# Side-chain swaps in a minibinder against a dienelactone hydrolase domain protein

Our target is a dienelactone hydrolase domain-containing protein from Actinomycetota.

Target sequence: MRITLPSGSPAISVHRATARTGLVIAPDIWGIRPLFDDLAERLSAEWDMSVCVPEPFPGQDLPLELDARVAALRVADDRDRLHDLEEAAAETGCDRVVMIGFCMGGMYAFKAASLGTFDRIVAFYGMIRMPVSWRSPGQREPLDLIASGHPERVLAVIGEQDPYTPADDVVALEALGVSTLRFPEAAHGFVHDSTRDSYRAADAAIAWDTAQAWVQTH

Starting binder: MSDLYEILMSVLREAEEEGFSKEEQREVFKEIIREIFKNPELRKKLEEMLRKGDPAYIVLEFIYKKRR

Predicted complex (target, then binder):
């Protein structure tokens, strides 16, 4: 179901009466779309969770063009994005809340480790350091926010062929105590969107089962 | 290469070799992942066994414990 958060940001919300745990999903740079409506419904049923998916570019009506969305990132503020993640957590109505995020949403999942809100976090191919073209005065390095927060709550799902997560960045992440699952043959975006050339069905199945186990462990 | 990835692939390979159905393989896989996340000493032990090239007797023990 589509809703509006108290901040005014659009979101997907799936309430599940049996759920004791809430799930927040941070989308990739393309934002809320049918893929995430379907994912929210599926994970709500399969993981027995209430789910909320906040729009990462609220009020901007951005085209499906990478340049426009990268430009929006260059003026984005972490406090706005992290506040919406907290509002999404509250929307689930659950005392225990966990988080997953993909690509850009994986970057924000890393940043969310600086909050006390999420008991377990999975970052799927999230940027560990800000890409140069995404930098903005209002954005901090994901690695710094993890370091000041709760690295022990984070599982990072990483493709070893992904140029967005170079080996040095992954080593730095591991040094903070973040758990990693590294796929030797995977590039960027191999799990959540089966229409991508980078999609790897067998690796994705392993990644999903591992992520489920992670977020369901207290 | 992540030791966690190698552990997980070893579990799937052993379960398949033991004749587990795909459903059984998935359930064993989820169970051992949960135990690894709850027990850092188990993960360390599994990592050592993989480095030695041993068929991880602890992985086999997990597989057969599930079938009981």
């Amino acid at each position: 179901m589509r809703i509006t958060l108290p901040s005014g940001s659009p979101a997907i919300s799936v309430h599940r009466a049996t759920a004791r745990t809430g799930l927040v999903i941070a989308p990739d740079i393309w934002g809320i779309r049918p893929l995430f409506d379907d994912l929210a419904e599926r994970l709500s049923a399969e993981w027995d969770m209430s789910v909320c998916v906040p729009e990462p570019f609220p009020g901007q009506d951005l085209p499906l063009e990478l340049d426009a969305r990268v430009a929006a990132l260059r003026v984005a503020d972490d406090r706005d994005r992290l506040h919406d993640l907290e509002e999404a957590a509250a929307e689930t109505g659950c005392d225990r809340v966990v988080m997953i995020g993909f690509c850009m949403g994986g970057m924000y999942a890393f940043k969310a480790a600086s909050l006390g809100t999420f008991d377990r976090i999975v970052a799927f191919y999230g940027m560990i350091r800000m890409p140069v073209s995404w930098r903005s005065p209002g954005q901090r390095e994901p690695l710094d926010l993890i370091a000041s927060g709760h690295p022990e709550r984070v599982l990072a799902v990483i493709g070893e062929q992904d140029p967005y997560t170079p080996a040095d960045d992954v080593v730095a992440l591991e040094a903070l105590g973040v758990s990693t699952l590294r796929f030797p043959e995977a590039a960027h975006g191999f799990v959540h969107d089966s229409t991508r050339d980078s999609y790897r069905a067998a690796d994705a199945a392993i990644a999903w089962d591992t992520a489920q186990a992670w977020v369901q462990t207290h | 290469m992540s030791d966690l990835y190698e552990i997980l692939m070893s579990v799937l390979r052993e379960a398949e070799e033991e004749g587990f159905s795909k459903e059984e393989q998935r359930e064993v896989f989820k169970e051992i992942i949960r135990e690894i996340f709850k027990n850092p000493e188990l993960r360390k032990k599994l990592e050592e066994m993989l480095r030695k090239g041993d068929p991880a007797y602890i992985v086999l023990e997990f597989i057969y414990k599930k079938r009981r």

Every structure and binding outcome here is a prediction from a modeled interface, not a measurement.

Round 1. We begin with S2Y+Y5D+F37H. In the starting binder, our first baseline, Ser2 grazes target Arg182, Tyr5 lies against target Leu181, Phe183 and Pro184, and Phe37 covers target Thr210, Ala213 and Trp214. The triple substitution sharply reduces predicted affinity. No reliable pose emerges, perhaps because two hydrophobic patches receive more polar partners.

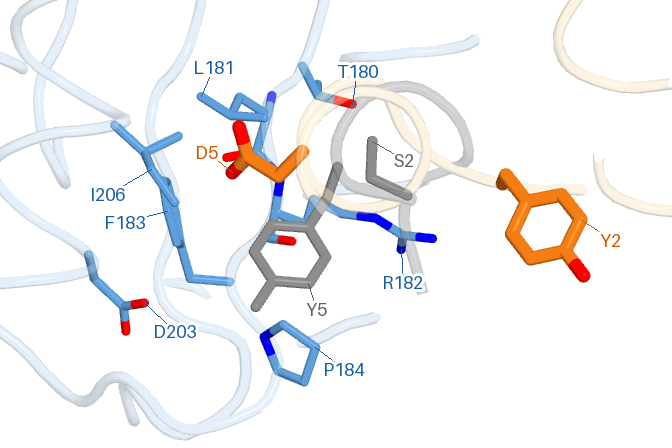
Y5D+S2Y overlaid on the baseline pose near target Leu181 to Pro184, with old side chains gray, new ones orange and target residues blue. Throughout, dashed lines are the polar contacts of just the one model drawn; the text goes by what most predictions agree on, which may be fewer bonds.

Round 2. L4K+Y5N+F37L changes the same two binder rings, plus Leu4, which rests on target Leu181. For this variant, we'd expect binding to be much weaker than the baseline's. It has no convincing placement, and a plausible cost is lost nonpolar cover over the target's strand.

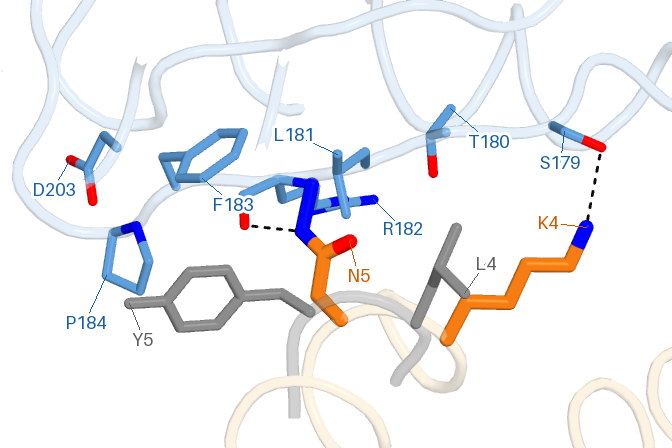
L4K+Y5N beside target Leu181, Phe183 and Pro184.

Round 3. Y5H+R26V+F29V alters Tyr5 and two residues of the binder's second helix: Arg26, salt-bridged to target Asp209, and Phe29, touching target Ile206 and Asp209. In silico, affinity declines steeply. The pose is uncertain, but valine cannot form a salt bridge, and all three replacements are smaller, which may leave gaps.

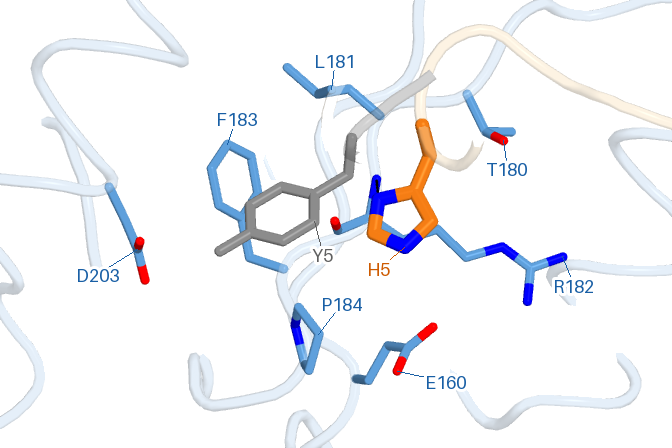
Y5H near target Leu181, Phe183 and Pro184.

Round 4. L4W+Y5I+L8W stays within the binder's first helix, where Leu4 and Tyr5 share target Leu181, and Leu8 brushes target Leu181, Ile206 and Thr210. Here's my read: probably a large loss in predicted affinity. Without a dependable pose, I can't separate crowding by tryptophans from removal of the tyrosine ring.

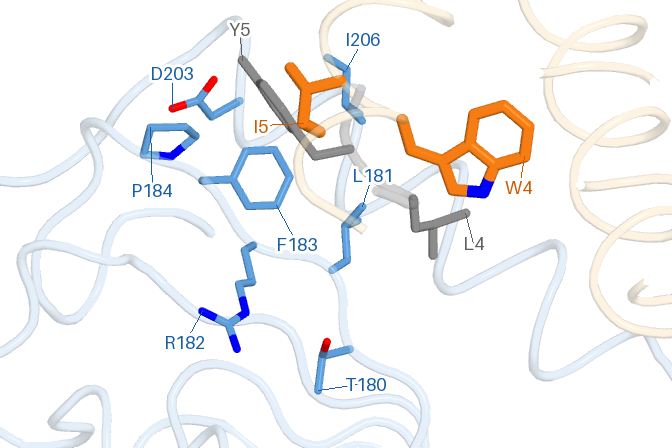
L4W+Y5I along target Thr180 to Pro184.

Round 5. K30L+F37Y replaces binder Lys30, which leans on target Asp209, and adds a hydroxyl to the ring facing target Trp214. The double substitution greatly reduces modeled affinity. No clear binding mode appears. Losing a positive charge beside aspartate could hurt, as could burying a hydroxyl.

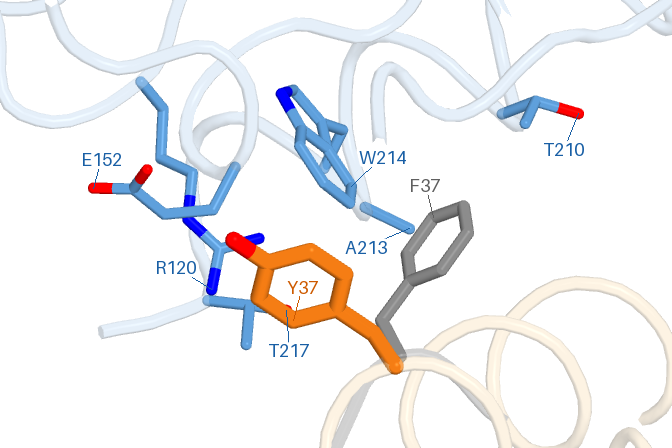
F37Y overlaid on the baseline pose near target Thr210, Ala213 and Trp214.

Round 6. In R26Y+I33V+F37L, all three original residues face one target helix, with binder Ile33 joining Phe37 on target Thr210 and Ala213. We'd expect binding far weaker than the baseline's. The variant can't be placed with confidence; I suspect the missing salt bridge and smaller hydrophobic side chains.

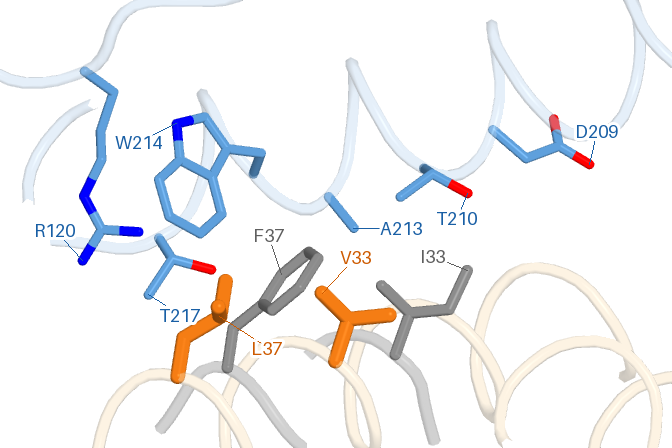
I33V+F37L facing target Thr210, Ala213 and Trp214.

Round 7. S2T+Y5V+F29T puts beta-branched residues where binder Ser2 and Tyr5 meet the target's strand and Phe29 meets its helix. In silico, affinity falls far below the baseline's. There is no trustworthy pose, though valine and threonine offer less surface than rings and generally suit helices poorly.

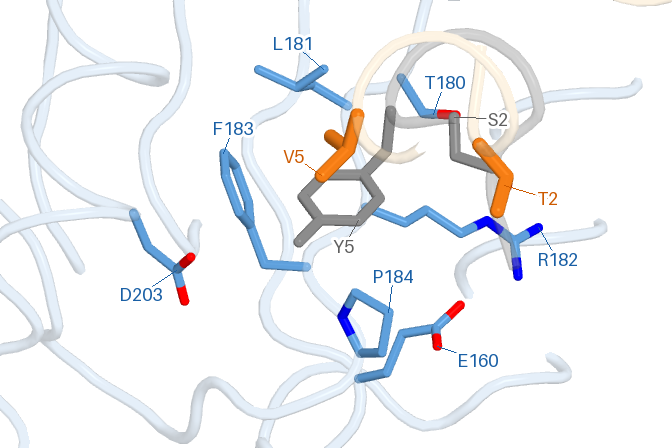
S2T+Y5V near target Arg182, Phe183 and Pro184.

Round 8. M1T+Y5I changes binder Met1, which only skims target Arg182, along with Tyr5. My read is a probable large drop in computed affinity. Again the pose is unresolved. Since Met1 touches so little, suspicion falls on losing the tyrosine, although that swap isn't tested alone.

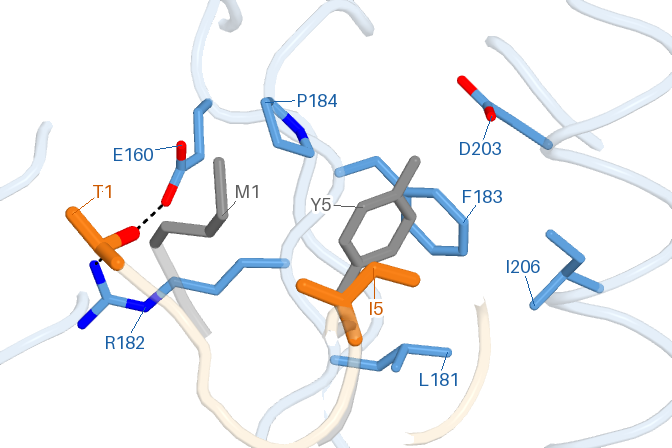
M1T+Y5I near target Glu160 and Leu181 to Pro184.

Round 9. Still working from the starting design, we try I33W+R68K. Binder Ile33 sits on target Thr210 and Ala213, while Arg68 has no lasting target contact. The double substitution enhances predicted affinity and becomes the baseline. Trp33 keeps both contacts and adds a hydrogen bond to target Thr210, making it the likelier contributor. Elsewhere, binder Asp3 and Leu4 gain hydrogen bonds to the target backbone at Arg182 and Thr180, respectively, while binder Leu4, Leu12 and Arg26 lose some packing.

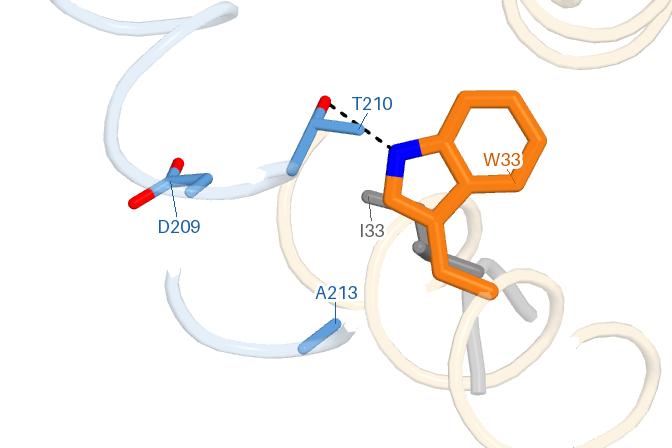
I33W beside target Asp209, Thr210 and Ala213.

Round 10. F29L+W33L+L46A replaces that tryptophan, the binder ring on target Ile206 and Asp209, and a third-helix leucine with no stable target contact. We'd expect binding stronger than the baseline's, so all three swaps carry forward. Leu33 gives up the hydrogen bond but fits against target Asp209, Thr210 and Ala213; Leu29 and Ala46 make no persistent contact. The hydrogen bonds from binder Asp3 and Leu4 give way to ones from Met1's backbone to target Glu160 and from Ser2 to target Arg182's backbone. Perhaps less bulk lets the binder settle differently, though no single swap can take the credit.

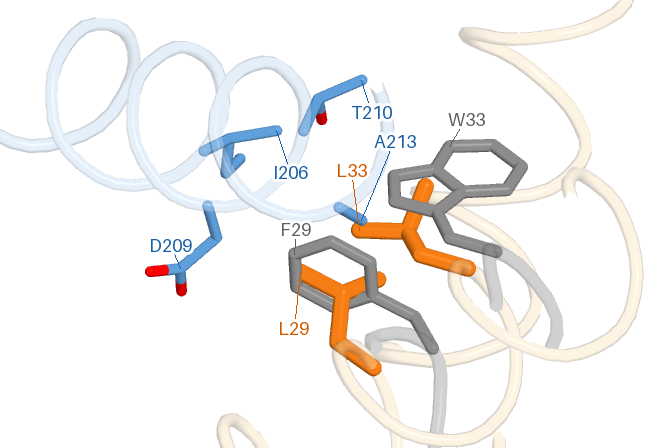
F29L+W33L near target Ile206, Asp209, Thr210 and Ala213.

Round 11. L4Y+L33S+F37Y adds hydroxyls at three binder sites: Leu4 on target Leu181, Leu33 on the target helix, and Phe37, which now also reaches target Thr217. Here's my read: probably a large loss in predicted affinity. No credible pose results. Serine likely underfills the leucine's space, and the hydroxyls may be costly to bury.

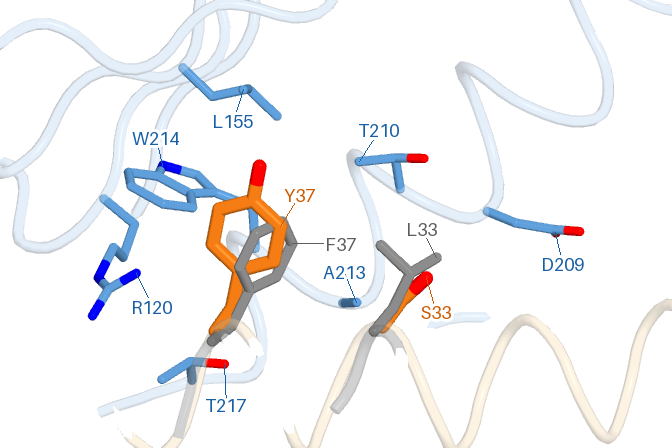
L33S+F37Y facing target Thr210, Ala213, Trp214 and Thr217.

Round 12. M1R+S2W changes the binder's tip. Met1 touches target Pro184 and hydrogen-bonds through its backbone to target Glu160 and Arg182, while Ser2 bonds to that arginine's backbone. In silico, affinity declines relative to the baseline. Arg1 forms a salt bridge with target Glu160, but Trp2 finds no regular partner, and binder Leu33 loses target Asp209. Apparently the new charge pair doesn't repay the lost hydrogen bonds and packing.

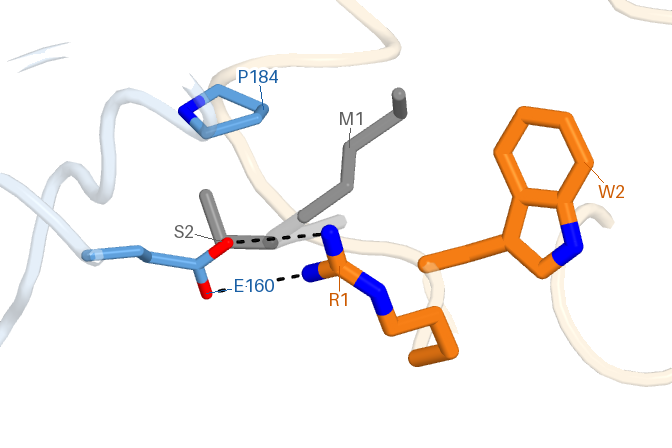
M1R+S2W near target Glu160 and Pro184, with the old binder overlaid on the new pose.

Round 13. S2W+F37H replaces the binder's serine at target Arg182 and its ring on target Thr210, Ala213, Trp214 and Thr217. This substitution strongly reduces predicted affinity. His37 trades packing against Thr210 for a hydrogen bond to its backbone and keeps the other neighbors. Trp2 is disengaged, binder Met1 loses its bond to target Glu160, and binder Tyr5 comes off target Arg182. The drop exceeds round 12's, suggesting histidine suits this patch poorly, though those variants also differ at position 1.

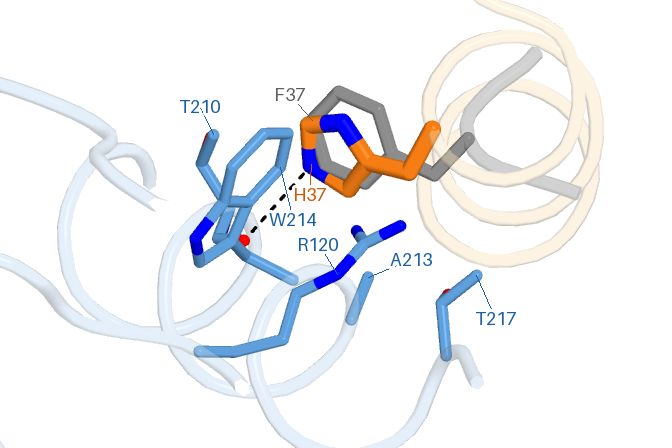
F37H among target Thr210, Ala213, Trp214 and Thr217.

Round 14. S2Y+Y5F+R43H alters three binder residues along the target's strand: Ser2, Tyr5 and Arg43, which hydrogen-bonds to target Ser179. We'd expect binding much weaker than the baseline's. Phe5 retains the tyrosine's packing partners, but Tyr2 and His43 hold no contacts, and binder Met1 and Leu33 lose their links to target Glu160 and Asp209, respectively. Lost hydrogen bonds look like a better explanation than the change of ring.

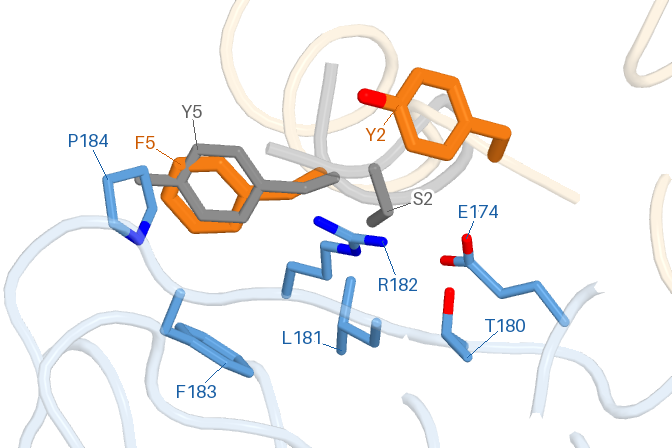
S2Y+Y5F along target Leu181 to Pro184.

Round 15. Y5F+L8A+R43V revisits binder Tyr5 and Arg43 and shortens Leu8, now resting on target Leu181. In silico, affinity declines from the baseline. Phe5 loses target Arg182, Ala8 merely brushes target Ile206, and Val43 drops the bond to target Ser179. Though unchanged, binder Met1 and Ser2 lose their respective bonds to target Glu160 and Arg182. New contacts from binder Lys30 to target Gln212 and binder Arg34 to target Ala213 seemingly fail to compensate.

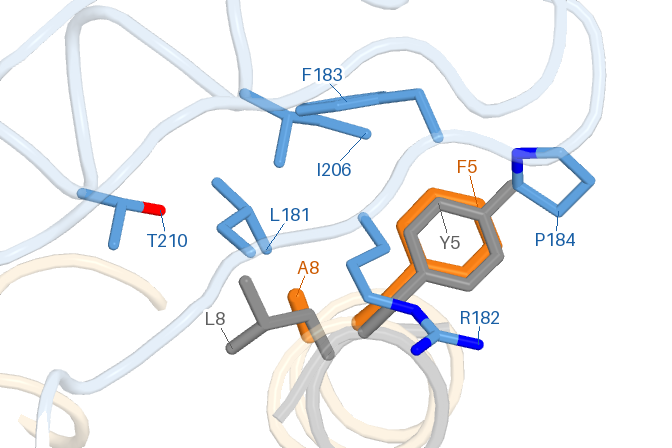
Y5F+L8A near target Leu181, Phe183, Pro184 and Ile206.

The best design overall comes from round 10. It carries F29L+I33L+L46A+R68K relative to the start, has a confidently modeled interface, and is predicted to bind far better.

Final binder: MSDLYEILMSVLREAEEEGFSKEEQREVLKEILREIFKNPELRKKAEEMLRKGDPAYIVLEFIYKKRK

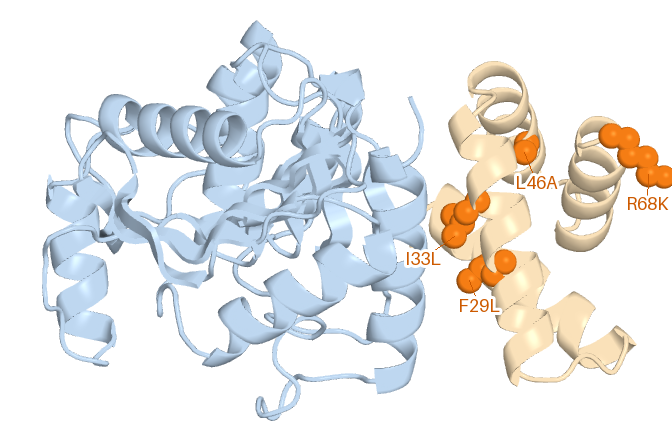
The final complex, with the target pale blue, the binder pale orange and side chains that differ from the start as orange spheres.

So what does this target want? The predictions favor nonpolar cover over two neighboring surfaces. Along target Leu181 to Pro184, that means binder Tyr5, supported by leucines at 4 and 8. On the target helix, it means Phe37 against Trp214 and its neighbors, Met9 and Leu12 against Ile206, and leucine at 33, favored in combination with Leu29 and Ala46.

Around that core, the predictions favor specific polar contacts: the binder's Met1 backbone and small Ser2 at target Glu160 and Arg182, binder Arg26 at target Asp209, and binder Arg43 at target Ser179. They argue against bulky rings at binder position 2, smaller or more polar residues at 5, serine at 33, and histidine, leucine or tyrosine at 37. Because every round combines swaps, each of these preferences remains an inference.